Substitutions in a nanobody against a Rhododendron SKP1 protein

The target is the SKP1 component POZ domain-containing protein from Rhododendron griersonianum.

Target sequence: MSSSSSSSSPKEKIILRSSDGETFEVDEAVAIQSGVIRQRIENDCADGVFPLANVTSGVLSKVIEYCEEHAKSAAPDSDDRAAVDQLKNFDAQFVKVDQSILFDLILV

Starting nanobody (VHH), numbered sequentially along the chain: QVQLQESGGGLVQAGGSLRLSCVASGRISDHILMVWFRQAPGKERKFVAAILRESPMYAESVKGRFTISRDNAKNTVHLQMNSLKPEDTAVYYCHSFDFYYLENYWGKGTQVTVSS

Predicted structure:
Amino acid sequence: MSSSSSSSSPKEKIILRSSDGETFEVDEAVAIQSGVIRQRIENDCADGVFPLANVTSGVLSKVIEYCEEHAKSAAPDSDDRAAVDQLKNFDAQFVKVDQSILFDLILV
Amino acid sequence: QVQLQESGGGLVQAGGSLRLSCVASGRISDHILMVWFRQAPGKERKFVAAILRESPMYAESVKGRFTISRDNAKNTVHLQMNSLKPEDTAVYYCHSFDFYYLENYWGKGTQVTVSS
């Protein structure tokens, strides 16, 4: 039986679980921007939920946000000055988070 | 494994300046958040300043007086502290969070004492 070339369809989503028990459904292509998550996906044969014991839900949502934006700009043809400026603007806005989020990032 | 080492602390008179450095040794990614905290005796640690790649953020109590910067080629972050006040007296800690490795690292701290 032929598996059609439509296998180039978007990758399956994965589920990440934070240390406080919340789950996040994320595109695999986005999640692998984090080397730790990529390594877990590549080395773990079991399907289901990927727990991240050291990351709270507040931190994980910020990690996902960071990875989503940087995945959009990872293409080889991203030498465009506009794409570079967009990433710099994103980083600037990202770091202007509420101080409570910064504490969440460092408590782990 | 990453290790952070702070330097540049000391005793200074009010109105003076100090420049702290935090040097990261070991492998770090390009996706690292570097943060300065301070802890006065008997108090909780408080946020001072942060830098993500090249984008800084400051606590309101230090805006206009402190400047955070990063030397990309040297894996070093600096905190320039001007117009120091006695209430800035604390142990200053460098911290990092790496979005690639999902790891937190702390330095051992450097003492800053501002005399009146």

All structures and binding outcomes described here are computed rather than measured.

The first candidate carries R53S, in the nanobody's CDR2 loop, and the substitution is predicted to be harmful. In the starting design, R53 lies against target H70 and forms a salt bridge with target D91. The serine version cannot be placed on the target with confidence, so its contacts are unknown. Serine has neither the reach nor the positive charge of arginine, and either loss could matter. The starting sequence remains the working design.

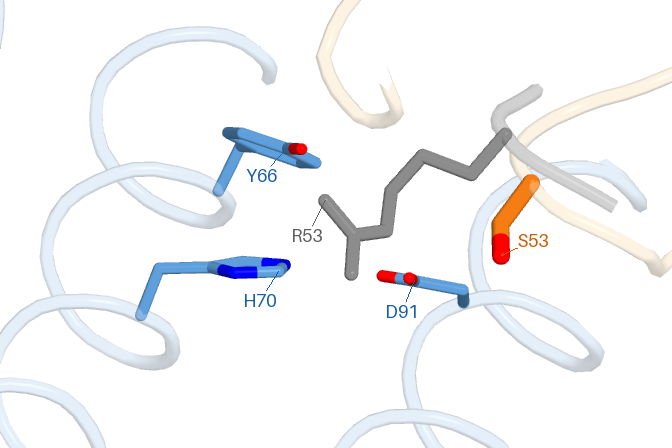
R53S beside target Y66, H70 and D91, with the old side chain in gray, the new one in orange and target residues in blue. Here and below, any dashes link polar atoms that lie close in one sampled model; the text follows the consensus of the predictions, so the two can differ.

The next candidate pairs S55A with M57D, both in CDR2, and the combination is predicted to be helpful. Alanine at 55 keeps the serine's contacts with target D91 and A92 but gives up a hydrogen bond to the A92 backbone. Aspartate at 57 rests against target V95 and K96, as methionine did. Its negative charge may suit that lysine, although no salt bridge appears in the model. Because the substitutions arrive together, neither can take the credit alone. Both enter the working design.

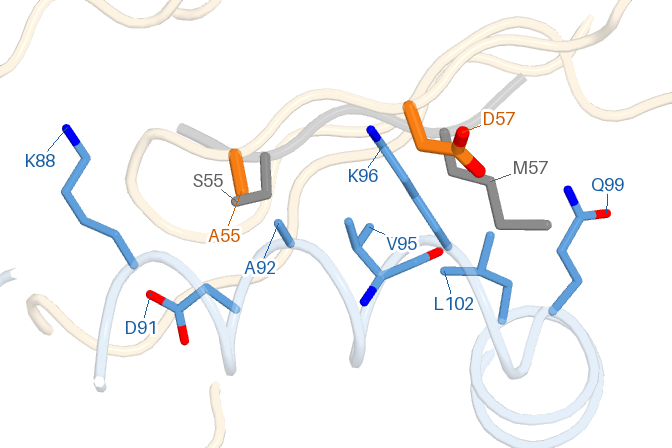
S55A and M57D with nearby target residues, including D91, A92, V95 and K96.

In CDR3, L102G is predicted to be harmful. The nanobody's leucine covers a hydrophobic patch made of target V36, I37, V55 and V63, whereas glycine only grazes V36. Its neighbors lose contacts too: nanobody F97 no longer touches target V59, and nanobody Y100 loses both its packing and its backbone hydrogen bond with target S34. The leucine probably buries nonpolar surface while helping to hold the loop in position. It stays in the working design.

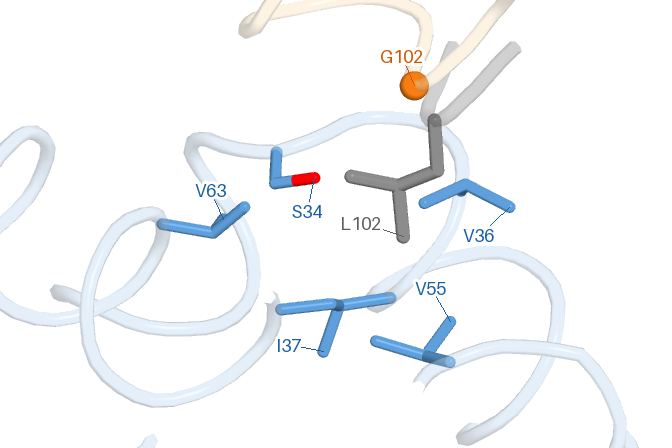
L102G with target S34, V36, I37, V55 and V63.

F99P, also in CDR3, is predicted to be very harmful. The phenylalanine sits among target V63, Y66 and F94, a nonpolar and aromatic setting well suited to its ring. No reliable binding arrangement emerges with proline. The likely costs are the missing ring and the restriction that proline places on the loop's backbone, and this candidate cannot separate the two. It is set aside.

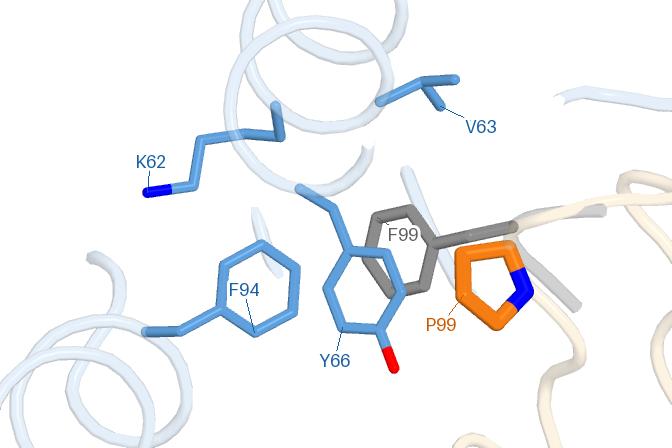
F99P with target K62, V63, Y66 and F94.

A proline in CDR2, A55P, is predicted to be strongly harmful as well. Alanine fits against target D91 and A92, while the proline candidate yields no trustworthy model of the complex. Both side chains are fairly small and nonpolar, which points toward a backbone effect: proline lacks an amide hydrogen and may not allow the turn this loop needs. The working design keeps A55.

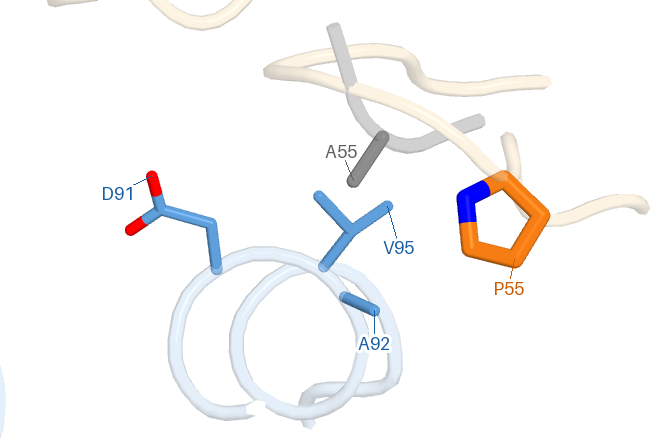
A55P with target D91, A92 and V95.

The CDR3 substitution Y100F is predicted to be harmless, leaving the design about level. Removing the hydroxyl costs a hydrogen bond to target R38, and packing against target S34 also drops away. However, the residue still touches target G35, and its backbone still forms hydrogen bonds with target S34, G35 and V36. This suggests that the bond to R38 adds little, as is common when water can stand in for a polar partner. With no gain, the substitution is not adopted.

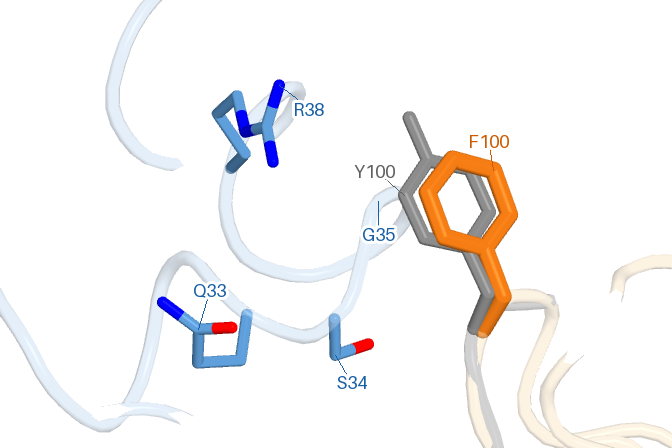
Y100F with target Q33, S34, G35 and R38.

Earlier in the same loop, F97I is predicted to be harmful. Phenylalanine reaches target V59, V63 and L105, but isoleucine loses all of these and makes only glancing contact with target L102. Both side chains are hydrophobic, so the difference seems to lie in shape, with the shorter, branched isoleucine unable to span the same surface. F97 is retained.

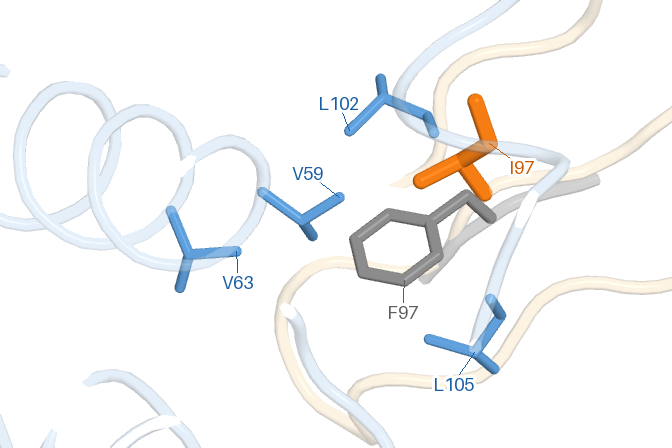
F97I with target V59, V63, L102 and L105.

Back in CDR2, the candidate carries R53Y, a change predicted to be harmful. In the working design, the arginine's contact is its salt bridge with target D91. Tyrosine is large and can form hydrogen bonds, but it has no charge to pair with an aspartate. Its placement is too uncertain to describe, though the result suggests that bulk alone cannot replace arginine. The working design is unchanged.

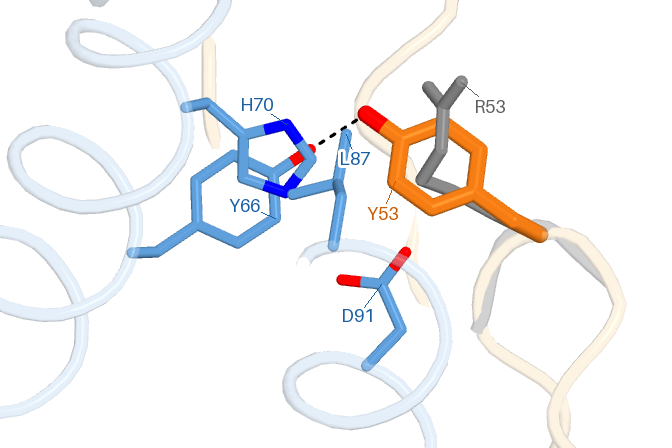
R53Y with target Y66, H70, L87 and D91.

L33G, in CDR1, is predicted to be harmful. The leucine touches target L102, and glycine makes no consistent contact at all. Farther away, nanobody framework residue F37 loses contact with target I106, and nanobody N104 loses its hydrogen bond to the backbone of target L105. These indirect losses suggest that L33 supports the surrounding binding surface in addition to making its own contact. The leucine is kept.

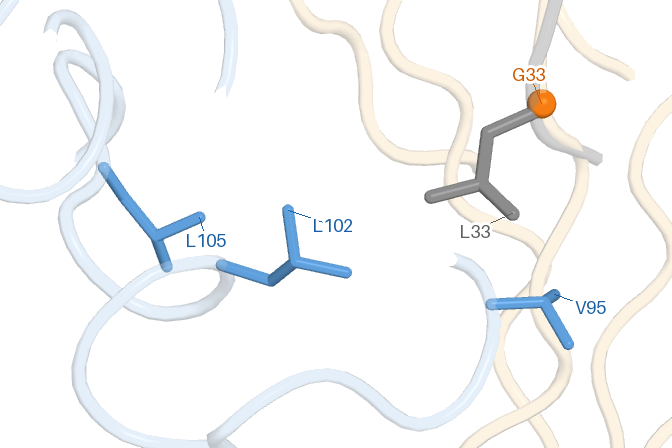
L33G with target V95, L102 and L105.

The candidate with F99W in CDR3 comes next, and this substitution is predicted to be very helpful. Tryptophan preserves the phenylalanine's contacts with target V63, Y66 and F94 and extends to target K62 and L105. Its larger double ring probably fills this hydrophobic space between target helices more completely.

The interface adjusts around it. Nanobody R53 gains a hydrogen bond to target Y66, nanobody A55 trades target A92 for V95, and nanobody F97 leaves target V59 and V63 while picking up V108. Some of the benefit may come from this resettling. W99 joins A55 and D57 in the working design.

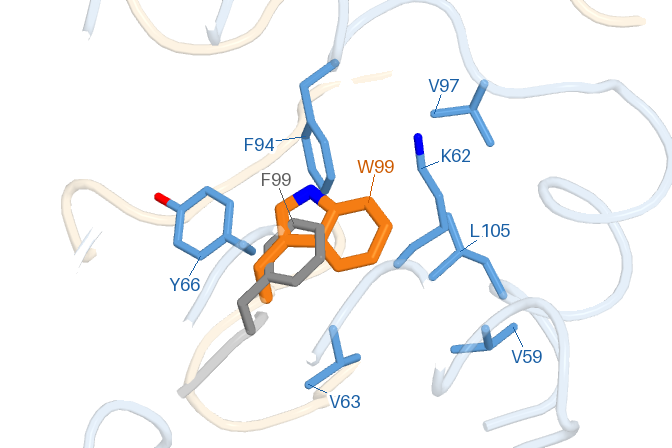
F99W with surrounding target residues, including K62, V63, Y66, F94 and L105.

At the adjacent CDR3 position, Y100L is predicted to be helpful. With W99 in place, the tyrosine lies against target Q33, S34 and Y66 and no longer bonds to R38. Leucine preserves the backbone hydrogen bonds to target S34 and G35, still contacts S34 and Y66, and exchanges Q33 for H70. Together with Y100F, this suggests that the backbone does the important polar work here, leaving the side chain free to change for a better fit against the two target rings. L100 is carried forward.

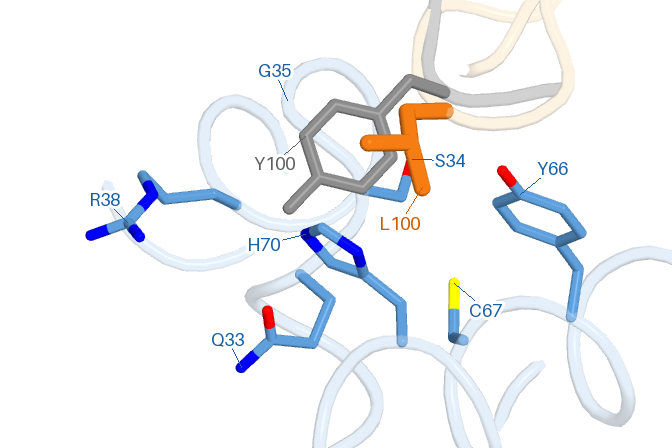
Y100L with nearby target residues, including Q33, S34, G35, Y66 and H70.

A55S restores the starting residue at this CDR2 position and is predicted to be harmless, with essentially no change. Alanine contacts target D91 and V95, while serine contacts only D91. Either small side chain appears acceptable. This hints that M57D mattered more in the earlier pair, but the nanobody has changed elsewhere since then, so the comparison is indirect. Alanine remains in the working design.

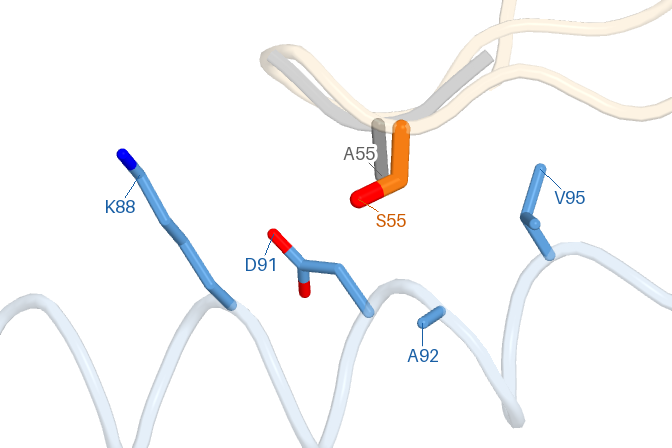
A55S with target K88, D91, A92 and V95.

Also in CDR2, L52I is predicted to be harmless but to bring no advantage. Isoleucine keeps the leucine's contacts with target D91, F94 and V95 and adds one with target Y66. The two residues have the same size and similar hydrophobicity, and they seem to cover this patch about equally well. An extra contact need not improve predicted binding. The working design keeps L52.

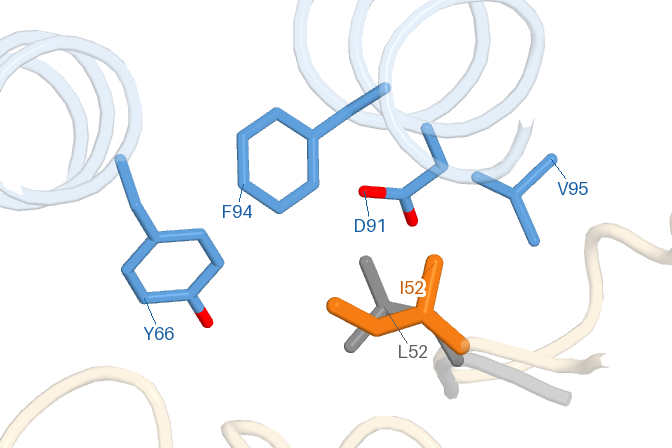
L52I with target Y66, D91, F94 and V95.

The neighboring substitution R53K is predicted to be very harmful. By now the arginine forms a hydrogen bond with target Y66, lies against Y66 and L87, and makes its salt bridge with target D91. Lysine keeps the salt bridge, packs against D91 and forms a hydrogen bond with target H70, but loses Y66 and L87. Nanobody H31 and L100 both lose contact with target H70, while nanobody A55 regains target A92.

Positive charge alone therefore seems insufficient. Arginine's flat guanidinium group can pack and donate hydrogen bonds in several directions, which lysine's compact tip may be unable to reproduce here. That reading also fits the serine and tyrosine results. R53 stays.

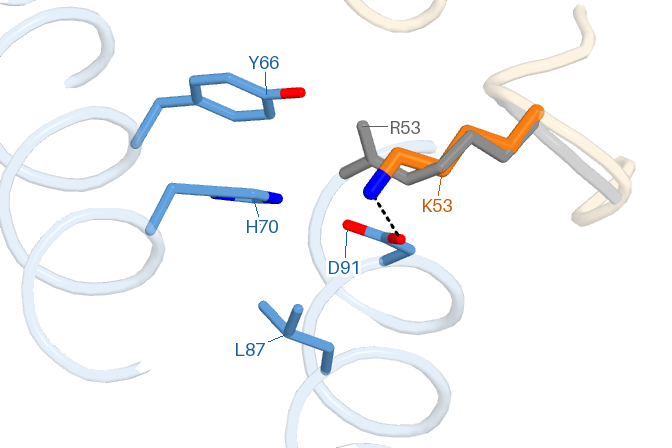
R53K with target Y66, H70, L87 and D91.

Another candidate combines L52Y in CDR2 with L102F in CDR3, and together they are predicted to be strongly harmful. Tyrosine at 52 keeps target D91, F94 and V95 and adds Y66. Phenylalanine at 102 keeps target V36 and V63 and adds I37 and V55. Despite these additions, nanobody H31 and R53 both lose their hydrogen bonds to target Y66, and H31 also loses contact with target H70. The larger rings may crowd the interface and displace those interactions, although the damage cannot be assigned to one substitution. Neither is adopted.

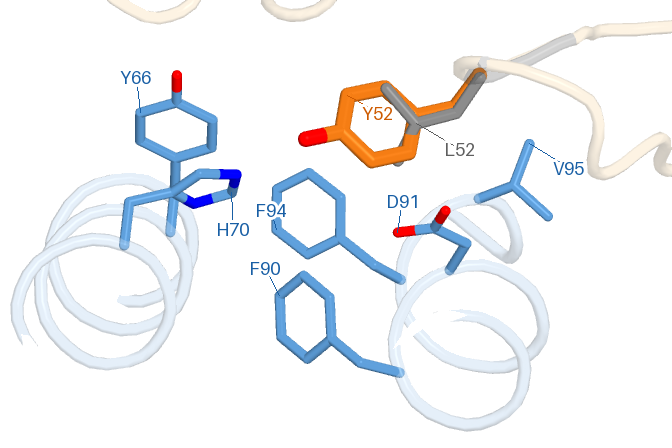
L52Y with target Y66, H70, F90, D91, F94 and V95.

I51L, in CDR2, is predicted to be harmless, performing about the same as the working design. Both isoleucine and leucine only brush target V95. Nanobody L100 loses its packing against target S34, at no evident cost. A similar side chain at a position with so little target contact plausibly makes little difference, and I51 is retained.

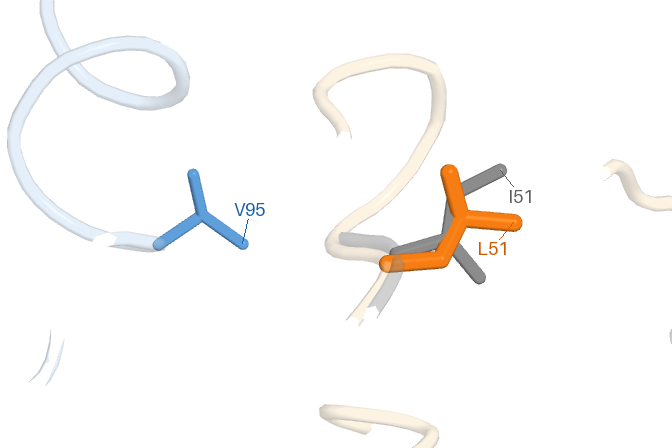
I51L beside target V95.

In CDR3, W99D is predicted to be very harmful. Tryptophan contacts target K62, V63, Y66, F94 and L105, whereas the aspartate candidate has no dependable modelled position on the target. A short, charged side chain would leave much of this space empty and be costly to remove from water, and the nearby target K62 apparently cannot compensate. The working design keeps W99.

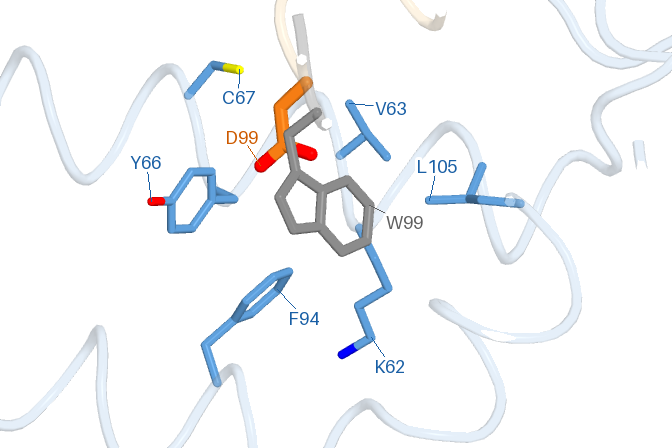
W99D with target K62, V63, Y66, C67, F94 and L105.

The best design overall carries S55A, M57D, F99W and Y100L. It is predicted to bind far better than the starting nanobody, and its interface is modelled with confidence.

Final nanobody sequence: QVQLQESGGGLVQAGGSLRLSCVASGRISDHILMVWFRQAPGKERKFVAAILREAPDYAESVKGRFTISRDNAKNTVHLQMNSLKPEDTAVYYCHSFDWLYLENYWGKGTQVTVSS

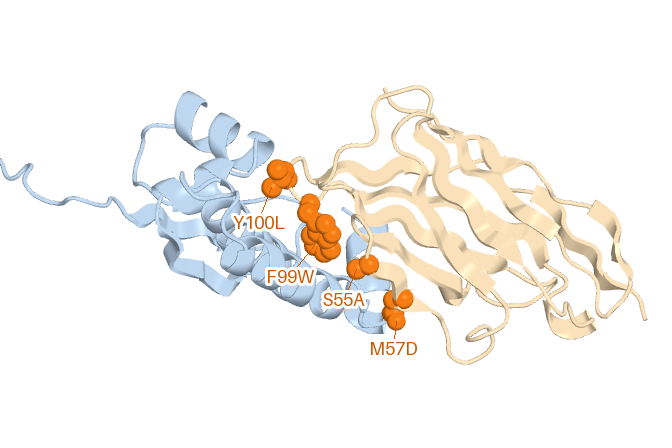
The whole final complex, with the target in pale blue, the nanobody in pale orange and the side chains changed by S55A, M57D, F99W and Y100L as orange spheres.

For this target, the predictions favor a binder that covers its hydrophobic helical surface with closely fitting side chains, especially from CDR3. Nanobody position 99 does best with a large aromatic residue, tryptophan ahead of phenylalanine, against target V63, Y66, F94 and L105. Position 97 favors the reach of phenylalanine, and position 102 is well served by leucine against target V36 and V63. At position 100, leucine is favored, with backbone hydrogen bonds to target S34 and G35 preserved.

In CDR2, the predictions favor arginine at 53, linking target D91 and Y66, along with leucine or isoleucine at 52 and alanine or serine at 55. Aspartate at 57 sits beside target K96, although its benefit is seen only as part of a pair. Nanobody H31, F37, F47, Y101, N104 and W106 complete the modelled interface, but their preferences are untested.

The changes to avoid are proline at nanobody position 55 or 99, aspartate at 99, isoleucine at 97, glycine in place of the leucines at 33 and 102, and aromatic rings introduced at 52 and 102 together. Every replacement tried for R53 is also predicted to weaken binding, even one that keeps its charge.